The target was a DUF3077 domain-containing protein from Microvirga.

Target sequence: MTNDLDGIGALTSFSVGTLDGRDAMMVIELAKTPAEFAQGIRHQMPVAMTPEHALELGEALLLAARAALMGNAPTHALN

Starting antibody Fv, numbered sequentially along each chain: VH: QVQLQESGPGLVKPSETLSLTCTVSGFSMKRNFWHWVRQAPGKGLEWLGVIIDNGNAKYNTPFTSRLTISVDTSKNQFSLKLSSVTAADTAVYYCARMHLTGLDHWGQGTLVTVSS VL: EIVLTQSPDFQSVTPKEKVTITCRASQSVSSFLHWYQQKPDQSPKLLIKHASTLESGIPSRFSGSGSGTDFTLTINSLEAEDAATYYCQQDYTALLTFGQGTKLEIK

This is the structural model for those sequences.
């Protein structure tokens, strides 16, 4: 294990669709390191899932995104 | 069945604090985003801020110094306090719910008039 | 701050005609753009969510399209009950914004 790997990749693109009219499919593209991101090196990962898992994943991602947008905003209360 | 309902004084004197409460029924306070929106007479909709069940809040930029939004999950309520009000704060105040995206449930609105 | 600019501000329309209202964002909001109808003395009502998804109970004469910065609300055959003010709204960022509104009247 090297110090160059922080274990967190950056999502650079994605696509979603259906597979054979039955399952959901997602192709994610990522850079594994900041160096890869800067160099334009990308990795693709196709993922198939049931419609139920796709619904759960989509909801979870939206909730996480909304929570992240809430962040540690300063309180507005100025006395 | 009313699912969100605003309550509070309809008349507030200038320089005082406007205080409103939204009572929520039929929804859990968790996994939802609780918004305040206002509308001055004859004017458009203006977003004020949002709060979640853990108390984290975001405020529209012009209101960051005067606006507090708070939540009381034990009462299924969230509240608004706007300090140092002027006539420009006269408006109908709405509470609204967002689950994932879009404001899909709104209270009936309450008019608050700022007048001497 | 993402500014949403609606066009037109006001429109007087004959029943049964097609109405088009546009909303332009100052920067991309992807598809996180929603449309509301507000009749006089009523709360706003969500019509279209996520650019094009019609909310339950909304008549099929309403439709939405667009992504990025340019969005359109269409009423294909205007009914008298559609006289209202229409707002677009984005929630792509944590700071929600509304368009200035478009008032529709029936001739």
């Amino acid at each position: 294990m090297t110090n160059d790997l922080d274990g967190i990749g950056a999502l650079t693109s994605f696509s979603v669709g259906t597979l054979d009219g039955r399952d959901a499919m997602m192709v994610i593209e990522l850079a594994k390191t900041p160096a890869e991101f800067a160099q334009g090196i990308r990795h693709q990962m196709p993922v198939a899932m049931t419609p139920e898992h796709a619904l759960e994943l989509g909801e979870a991602l939206l909730l996480a995104a909304r929570a992240a947008l809430m962040g540690n905003a300063p309180t507005h209360a100025l006395n | 069945q009313v699912q969100l309902q605003e309550s509070g004084p309809g008349l507030v004197k200038p320089s005082e604090t406007l205080s409103l409460t939204c009572t929520v029924s039929g929804f859990s306070m968790k996994r939802n985003f609780w918004h305040w929106v206002r509308q001055a007479p004859g004017k458009g909709l203006e977003w004020l801020g949002v709060i979640i069940d853990n108390g984290n809040a975001k405020y529209n930029t012009p209101f960051t110094s005067r606006l507090t939004i708070s939540v009381d999950t034990s009462k299924n309520q969230f509240s608004l306090k706007l300090s140092s009000v002027t006539a420009a704060d006269t408006a109908v105040y709405y509470c609204a719910r967002m689950h994932l995206t879009g404001l899909d449930h709104w209270g009936q609105g309450t008019l608050v008039t700022v007048s001497s | 701050e993402i500014v949403l600019t609606q066009s037109p501000d006001f429109q007087s329309v004959t029943p049964k005609e097609k109405v088009t209202i546009t909303c332009r964002a100052s920067q991309s909001v992807s598809s996180f753009l929603h449309w509301y109808q507000q009749k006089p003395d009523q709360s706003p009502k969500l019509l279209i969510k996520h650019a094009s998804t019609l909310e339950s109970g909304i008549p099929s004469r309403f439709s939405g399209s667009g992504s990025g910065t340019d969005f359109t609300l269409t009423i294909n055959s205007l009914e008298a009950e559609d006289a209202a003010t229409y707002y677009c709204q984005q929630d792509y960022t944590a700071l929600l914004t509304f368009g200035q509104g478009t008032k529709l009247e029936i001739k």

All structures and binding outcomes were computed, and none was tested experimentally.

## Step 1: heavy-chain I51V

The I51V substitution in CDR-H2 was predicted to be neutral with respect to affinity. The Fv could not be placed reliably on the target with either residue, and the starting design remained the baseline.

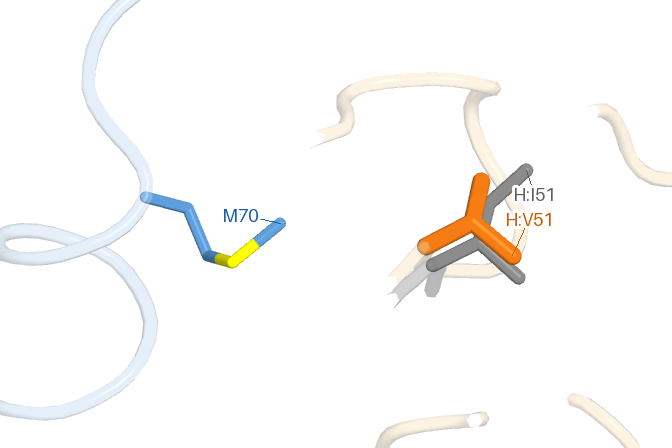
Heavy-chain I51V near target Met70, with the old side chain in gray, the new one in orange and the target in blue. Each close-up shows one of several predicted models, with close polar atoms joined by dashes; the text goes by what most predictions agree on, which may be fewer bonds.

## Step 2: heavy-chain M98L

Variant M98L, in CDR-H3, showed a predicted gain in affinity and became the baseline. A credible binding mode emerged, with Leu98 against target Arg66. The less flexible leucine may have offered a better-defined surface for the arginine's aliphatic stem.

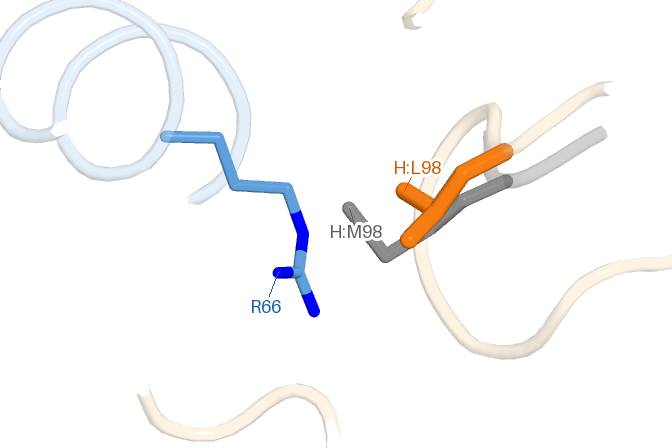
Heavy-chain M98L with target Arg66.

## Step 3: light-chain Y92R

With Y92R in CDR-L3, predicted engagement matched the baseline, which was kept. Both residues only grazed target Leu69, suggesting a peripheral position. Packing on target Leu63 passed from heavy-chain Leu100 to heavy-chain Arg31 and Phe33.

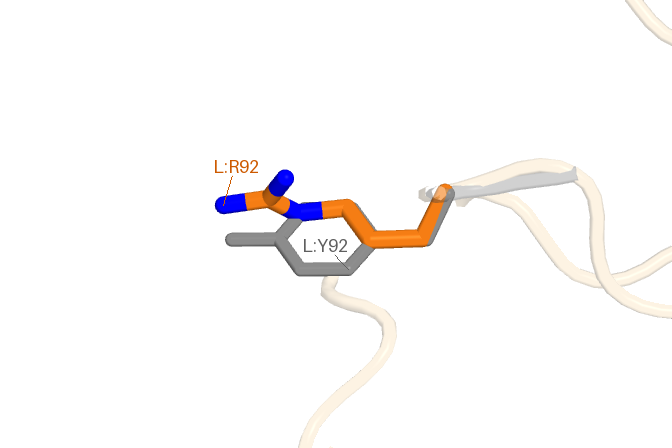
Light-chain Y92R, with the old binder laid onto the new pose and no target residue close enough to draw.

## Step 4: heavy-chain V50D

The V50D substitution in CDR-H2 was predicted to reduce affinity sharply and was discarded. Val50 had rested against target Met70, whereas the variant had no reliable placement. Burying a carboxylate beside that nonpolar side chain was probably costly.

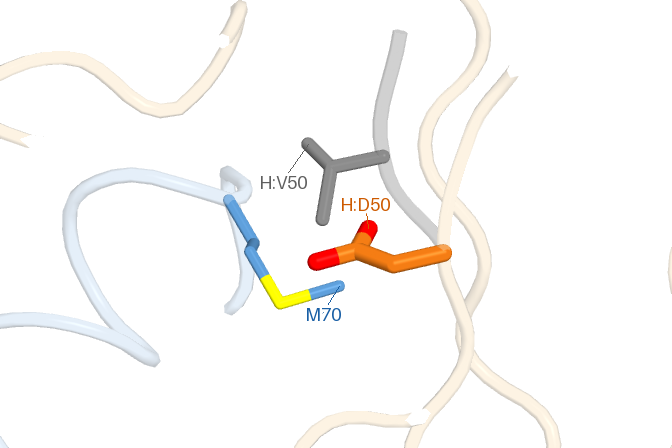
Heavy-chain V50D with target Met70.

## Step 5: heavy-chain D53Y

Variant D53Y, in CDR-H2, showed essentially no change in predicted affinity and was not retained. Neither residue contacted the target consistently. A new hydrogen bond from heavy-chain Asn56 to the backbone of target Gly71 brought no evident benefit.

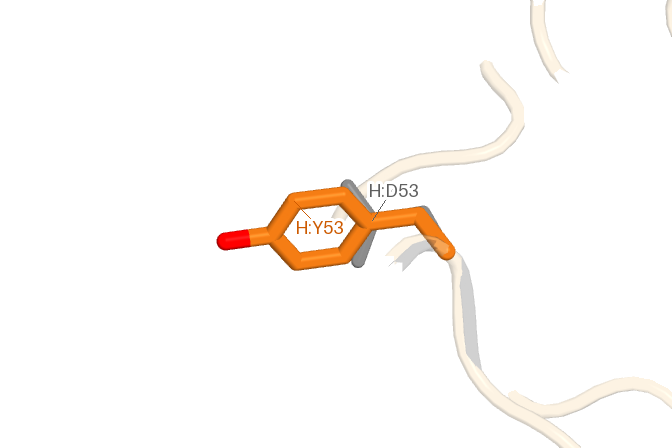
Heavy-chain D53Y, with the old binder laid onto the new pose and no target residue within drawing range.

## Step 6: heavy-chain L100W

With L100W in CDR-H3, modeled engagement was far worse, and the baseline stood. Leu100 had contacted target Glu59, Leu62 and Leu63 while its backbone hydrogen-bonded to target Arg66. The variant lacked a dependable binding mode, possibly because the indole was too large to fit against this helix.

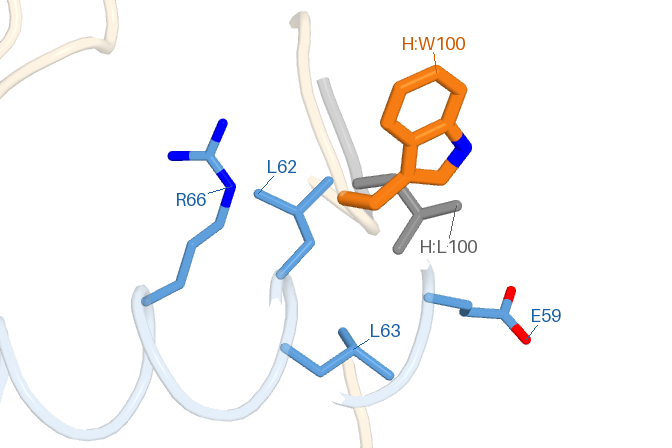
Heavy-chain L100W laid onto the earlier pose, with target Glu59, Leu62, Leu63 and Arg66.

## Step 7: heavy-chain K58V

The K58V substitution in CDR-H2 was predicted to enhance affinity greatly and entered the baseline. Lys58 had touched only target Met70, whereas Val58 also reached Ala73 and His76. Hydrogen bonds formed from heavy-chain Asn56 to target His76 and between the backbones of heavy-chain Gly55 and target Asn79, and heavy-chain Arg31 met target Leu63. A compact, uncharged side chain probably let the target's C-terminal segment settle against the loop.

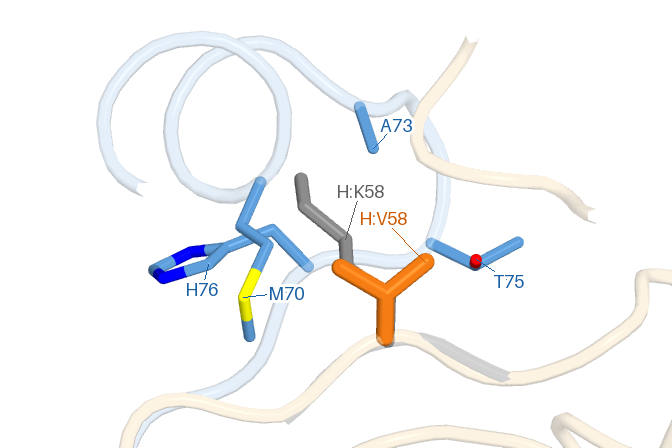
Heavy-chain K58V with target Met70, Ala73, Thr75 and His76, the old binder laid onto the new pose.

## Step 8: heavy-chain T101Y

Variant T101Y, in CDR-H3, showed no appreciable change in predicted affinity and was set aside. Thr101 had skimmed target Arg66, while the larger tyrosine lay against target Leu62. This added nonpolar contact was apparently insufficient by itself.

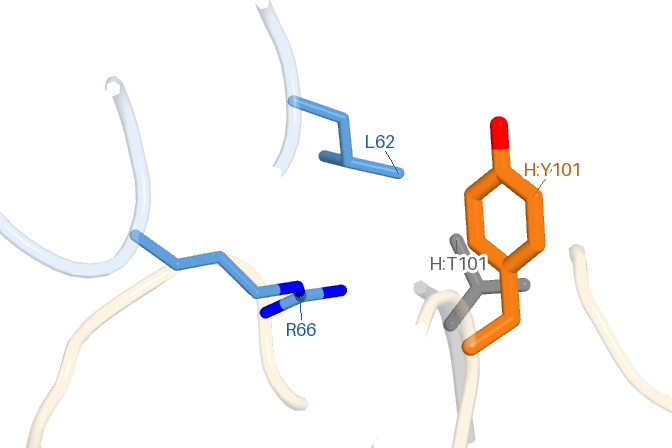
Heavy-chain T101Y with target Leu62 and Arg66.

## Step 9: heavy-chain G55T

With G55T in CDR-H2, predicted engagement fell below the baseline, which was kept. Thr55 lost glycine's backbone hydrogen bond to target Asn79 and only brushed target residues 76–79. Heavy-chain Asn54 took over that bond, heavy-chain Tyr59 met target Ala77, and heavy-chain Asn56 shifted its packing from target His76 to Met70. The β-branched threonine may have forced a less favorable loop arrangement.

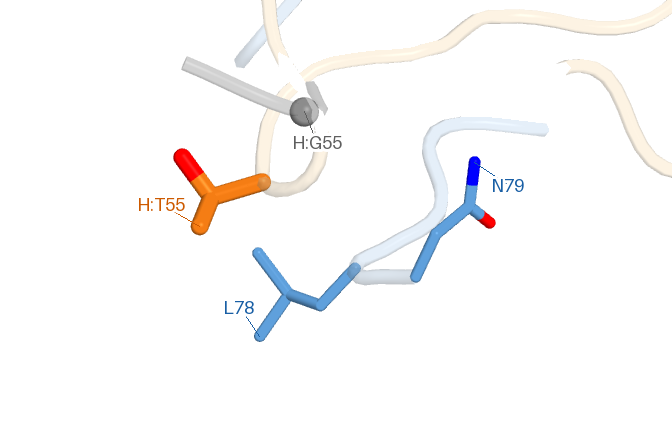
Heavy-chain G55T with target Leu78 and Asn79.

## Step 10: heavy-chain F33I+L100V

The F33I+L100V substitutions, in CDR-H1 and CDR-H3, were predicted to reduce affinity severely and were dropped. Phe33 had covered target Arg66 and Met70, and Leu100 the adjoining stretch of helix. The variant could not be placed with confidence, and this step alone did not separate the two effects.

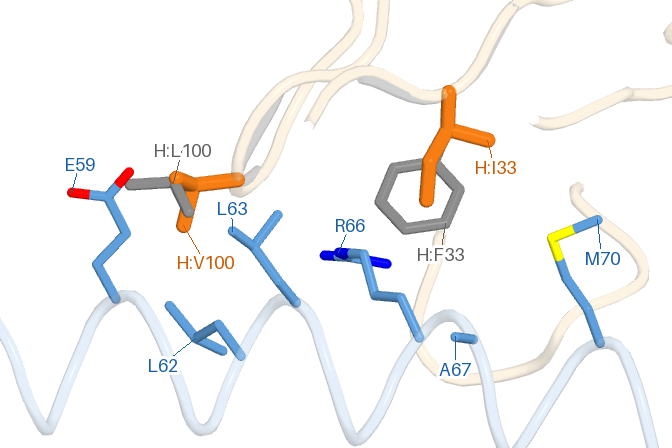
Heavy-chain F33I+L100V laid onto the earlier pose, with target Glu59, Leu62, Leu63, Arg66, Ala67 and Met70.

## Step 11: heavy-chain R31M+F33Y

Variant R31M+F33Y, in CDR-H1, showed a predicted loss in affinity and was rejected. Met31 still touched target Leu63 but lacked arginine's salt bridge to Glu59. Tyr33 kept target Arg66 and Met70 and hydrogen-bonded to the Ala67 backbone, yet heavy-chain Val50 and light-chain Ala94 lost Met70. Either the missing charge or the disturbed packing could have been responsible.

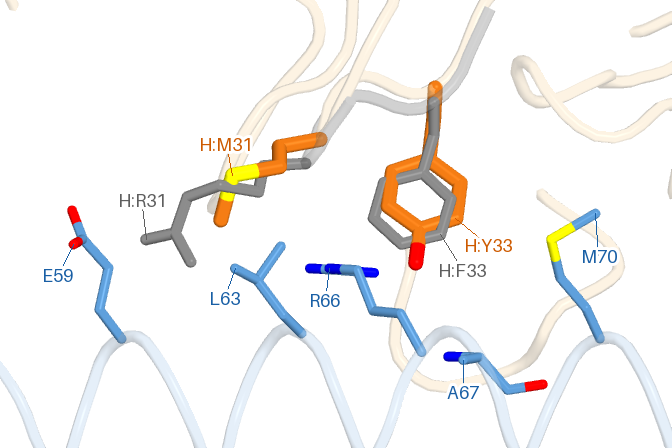
Heavy-chain R31M+F33Y with target Glu59, Leu63, Arg66, Ala67 and Met70.

## Step 12: heavy-chain L100V

With L100V alone, the target was predicted to be engaged about as well as by the baseline, so leucine stayed. Valine preserved all of leucine's contacts, and heavy-chain His99 gained one with target Leu63. This tolerance implicated F33I, alone or in combination, in the loss at step 10.

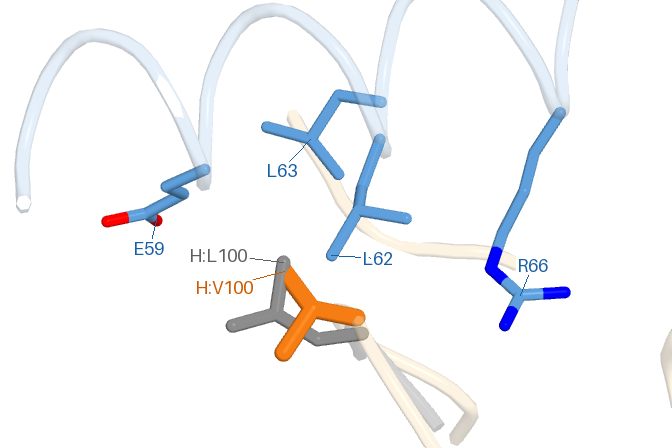
Heavy-chain L100V with target Glu59, Leu62, Leu63 and Arg66.

## Step 13: heavy-chain V58E

The V58E substitution was predicted to reduce affinity markedly and was discarded. Glu58 contacted only target Met70, and heavy-chain Gly55 and Asn56 lost their hydrogen bonds to target Asn79 and His76. Like lysine before it, glutamate appeared too long or too charged to seat the C-terminal segment.

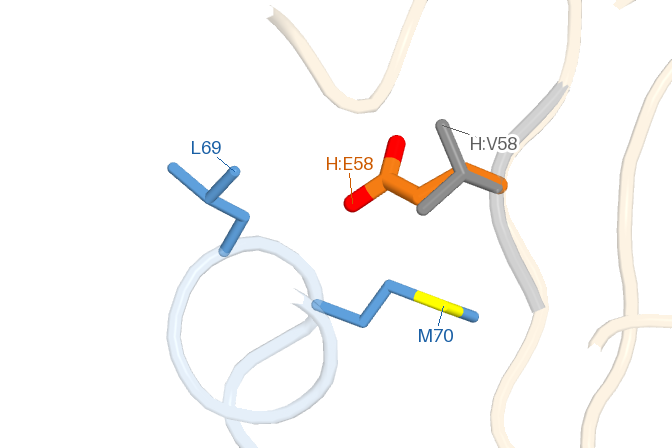
Heavy-chain V58E with target Leu69 and Met70, the old binder laid onto the new pose.

## Step 14: heavy-chain T101I

Variant T101I showed essentially unchanged predicted affinity and was not adopted. Isoleucine exchanged a marginal contact with target Arg66 for packing on Leu62, as tyrosine had, again suggesting that this contact contributed little alone.

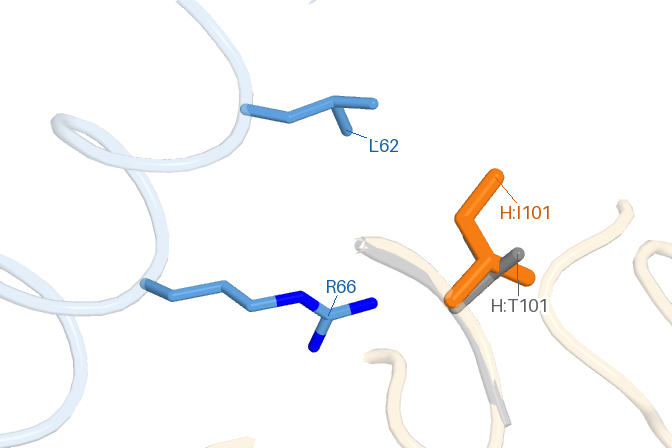
Heavy-chain T101I with target Leu62 and Arg66.

## Step 15: heavy-chain G55Y+N56V

With G55Y+N56V in CDR-H2, modeled engagement was much worse, and the baseline stood. Tyr55 retained the backbone bond to target Asn79, but Val56, lacking a polar side chain, lost the hydrogen bond to target His76 and lay against Met70. Heavy-chain Tyr59 and Ile69 also lost their bonds to Asn79. The depleted polar network probably mattered, although neither substitution was tested alone.

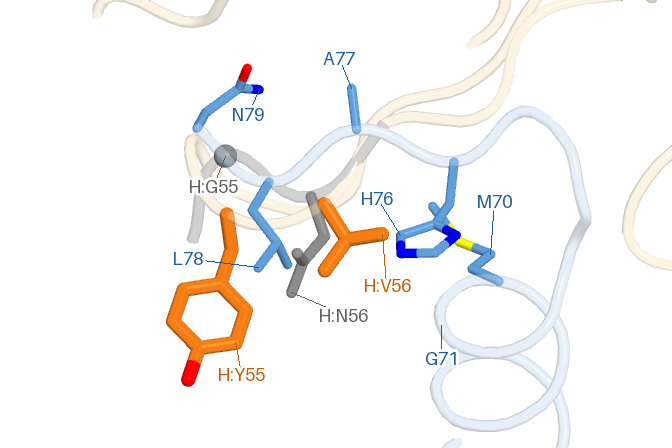
Heavy-chain G55Y+N56V with target Met70, Gly71 and His76 through Asn79.

## Step 16: light-chain F32W

The F32W substitution in CDR-L1 was neutral with respect to predicted affinity and was not retained. Both rings leaned on target Leu62, and the larger one found no additional partner.

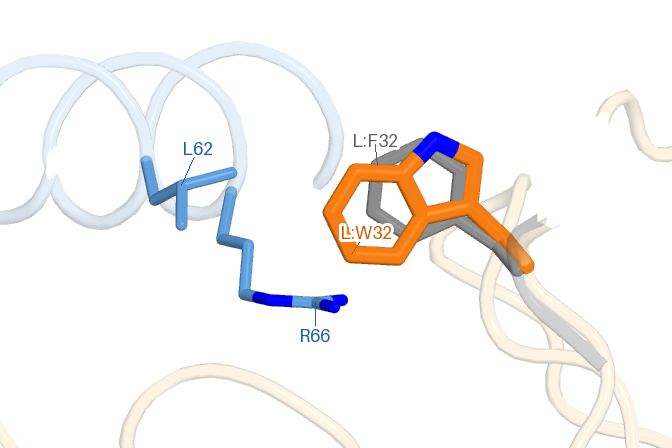
Light-chain F32W with target Leu62 and Arg66.

## Step 17: light-chain A94L

Variant A94L, in CDR-L3, showed a large predicted loss in affinity and was rejected. Ala94 had fitted against target Leu69 and Met70, whereas leucine left no convincing binding mode. The space probably accommodated little more than a methyl group.

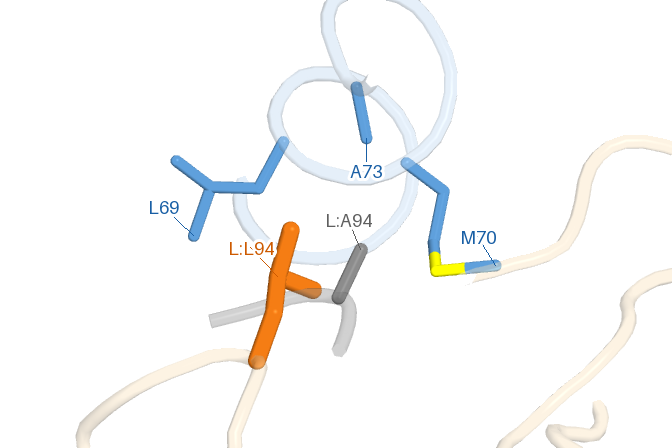
Light-chain A94L with target Leu69, Met70 and Ala73.

## Step 18: heavy-chain N56S+T101Y

With N56S+T101Y in place, predicted engagement exceeded the baseline, and both substitutions were kept. Ser56 preserved the hydrogen bond to target His76 without asparagine's packing there. Tyr101 contacted target Leu62, and light-chain Phe32 gained target Arg66. Because T101Y alone had been neutral, the benefit probably arose from the smaller polar residue at position 56 or from the pairing.

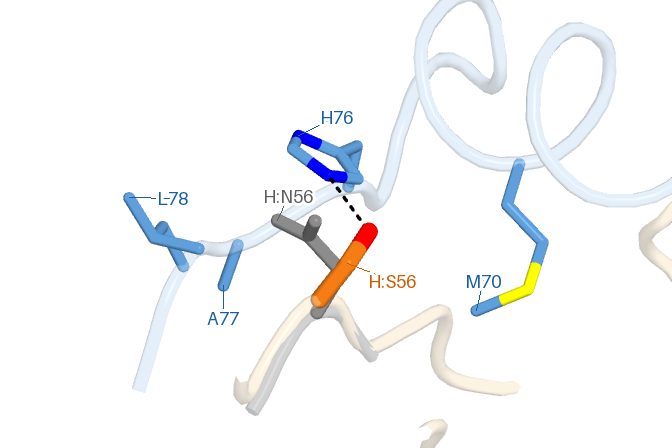
Heavy-chain N56S with target Met70, His76, Ala77 and Leu78.

## Resulting design and target preferences

The best design carried heavy-chain N56S+K58V+M98L+T101Y. It was predicted to bind far better than the starting Fv, with moderate confidence in the modeled interface.

Final sequence: VH: QVQLQESGPGLVKPSETLSLTCTVSGFSMKRNFWHWVRQAPGKGLEWLGVIIDNGSAVYNTPFTSRLTISVDTSKNQFSLKLSSVTAADTAVYYCARLHLYGLDHWGQGTLVTVSS VL: EIVLTQSPDFQSVTPKEKVTITCRASQSVSSFLHWYQQKPDQSPKLLIKHASTLESGIPSRFSGSGSGTDFTLTINSLEAEDAATYYCQQDYTALLTFGQGTKLEIK

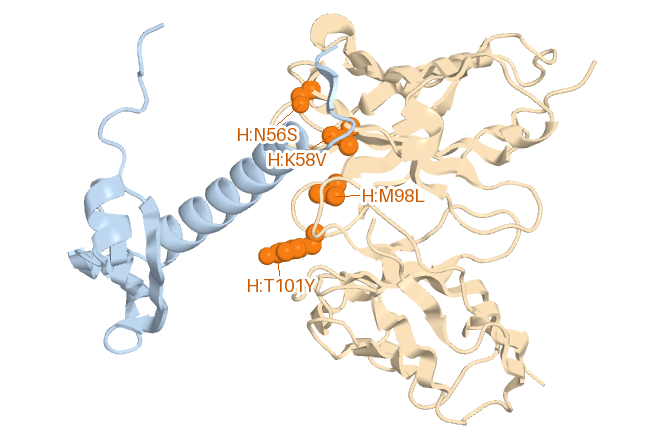
The final complex, with the target in pale blue, the binder in pale orange and side chains that differ from the start as orange spheres.

Along the target helix from Glu59 to Met70, the predictions favored closely fitted nonpolar side chains: heavy-chain Phe33, Val50, Leu98 and leucine or valine at 100, together with a small light-chain Ala94 and an aromatic residue at light-chain 32. Polar partners complemented this packing, as light-chain Asp91 formed a salt bridge with target Arg66 and heavy-chain His99 hydrogen-bonded to target Glu59.

At the target's C-terminal segment, the predictions favored a compact hydrophobic residue at heavy-chain 58, glycine at 55 and a small hydrogen-bonding residue at 56, alongside backbone pairing with target Ala77 and Asn79. They disfavored charge at heavy-chain 50 or 58, much greater bulk at heavy-chain 100 or light-chain 94, threonine at heavy-chain 55, and both paired changes that replaced heavy-chain Phe33.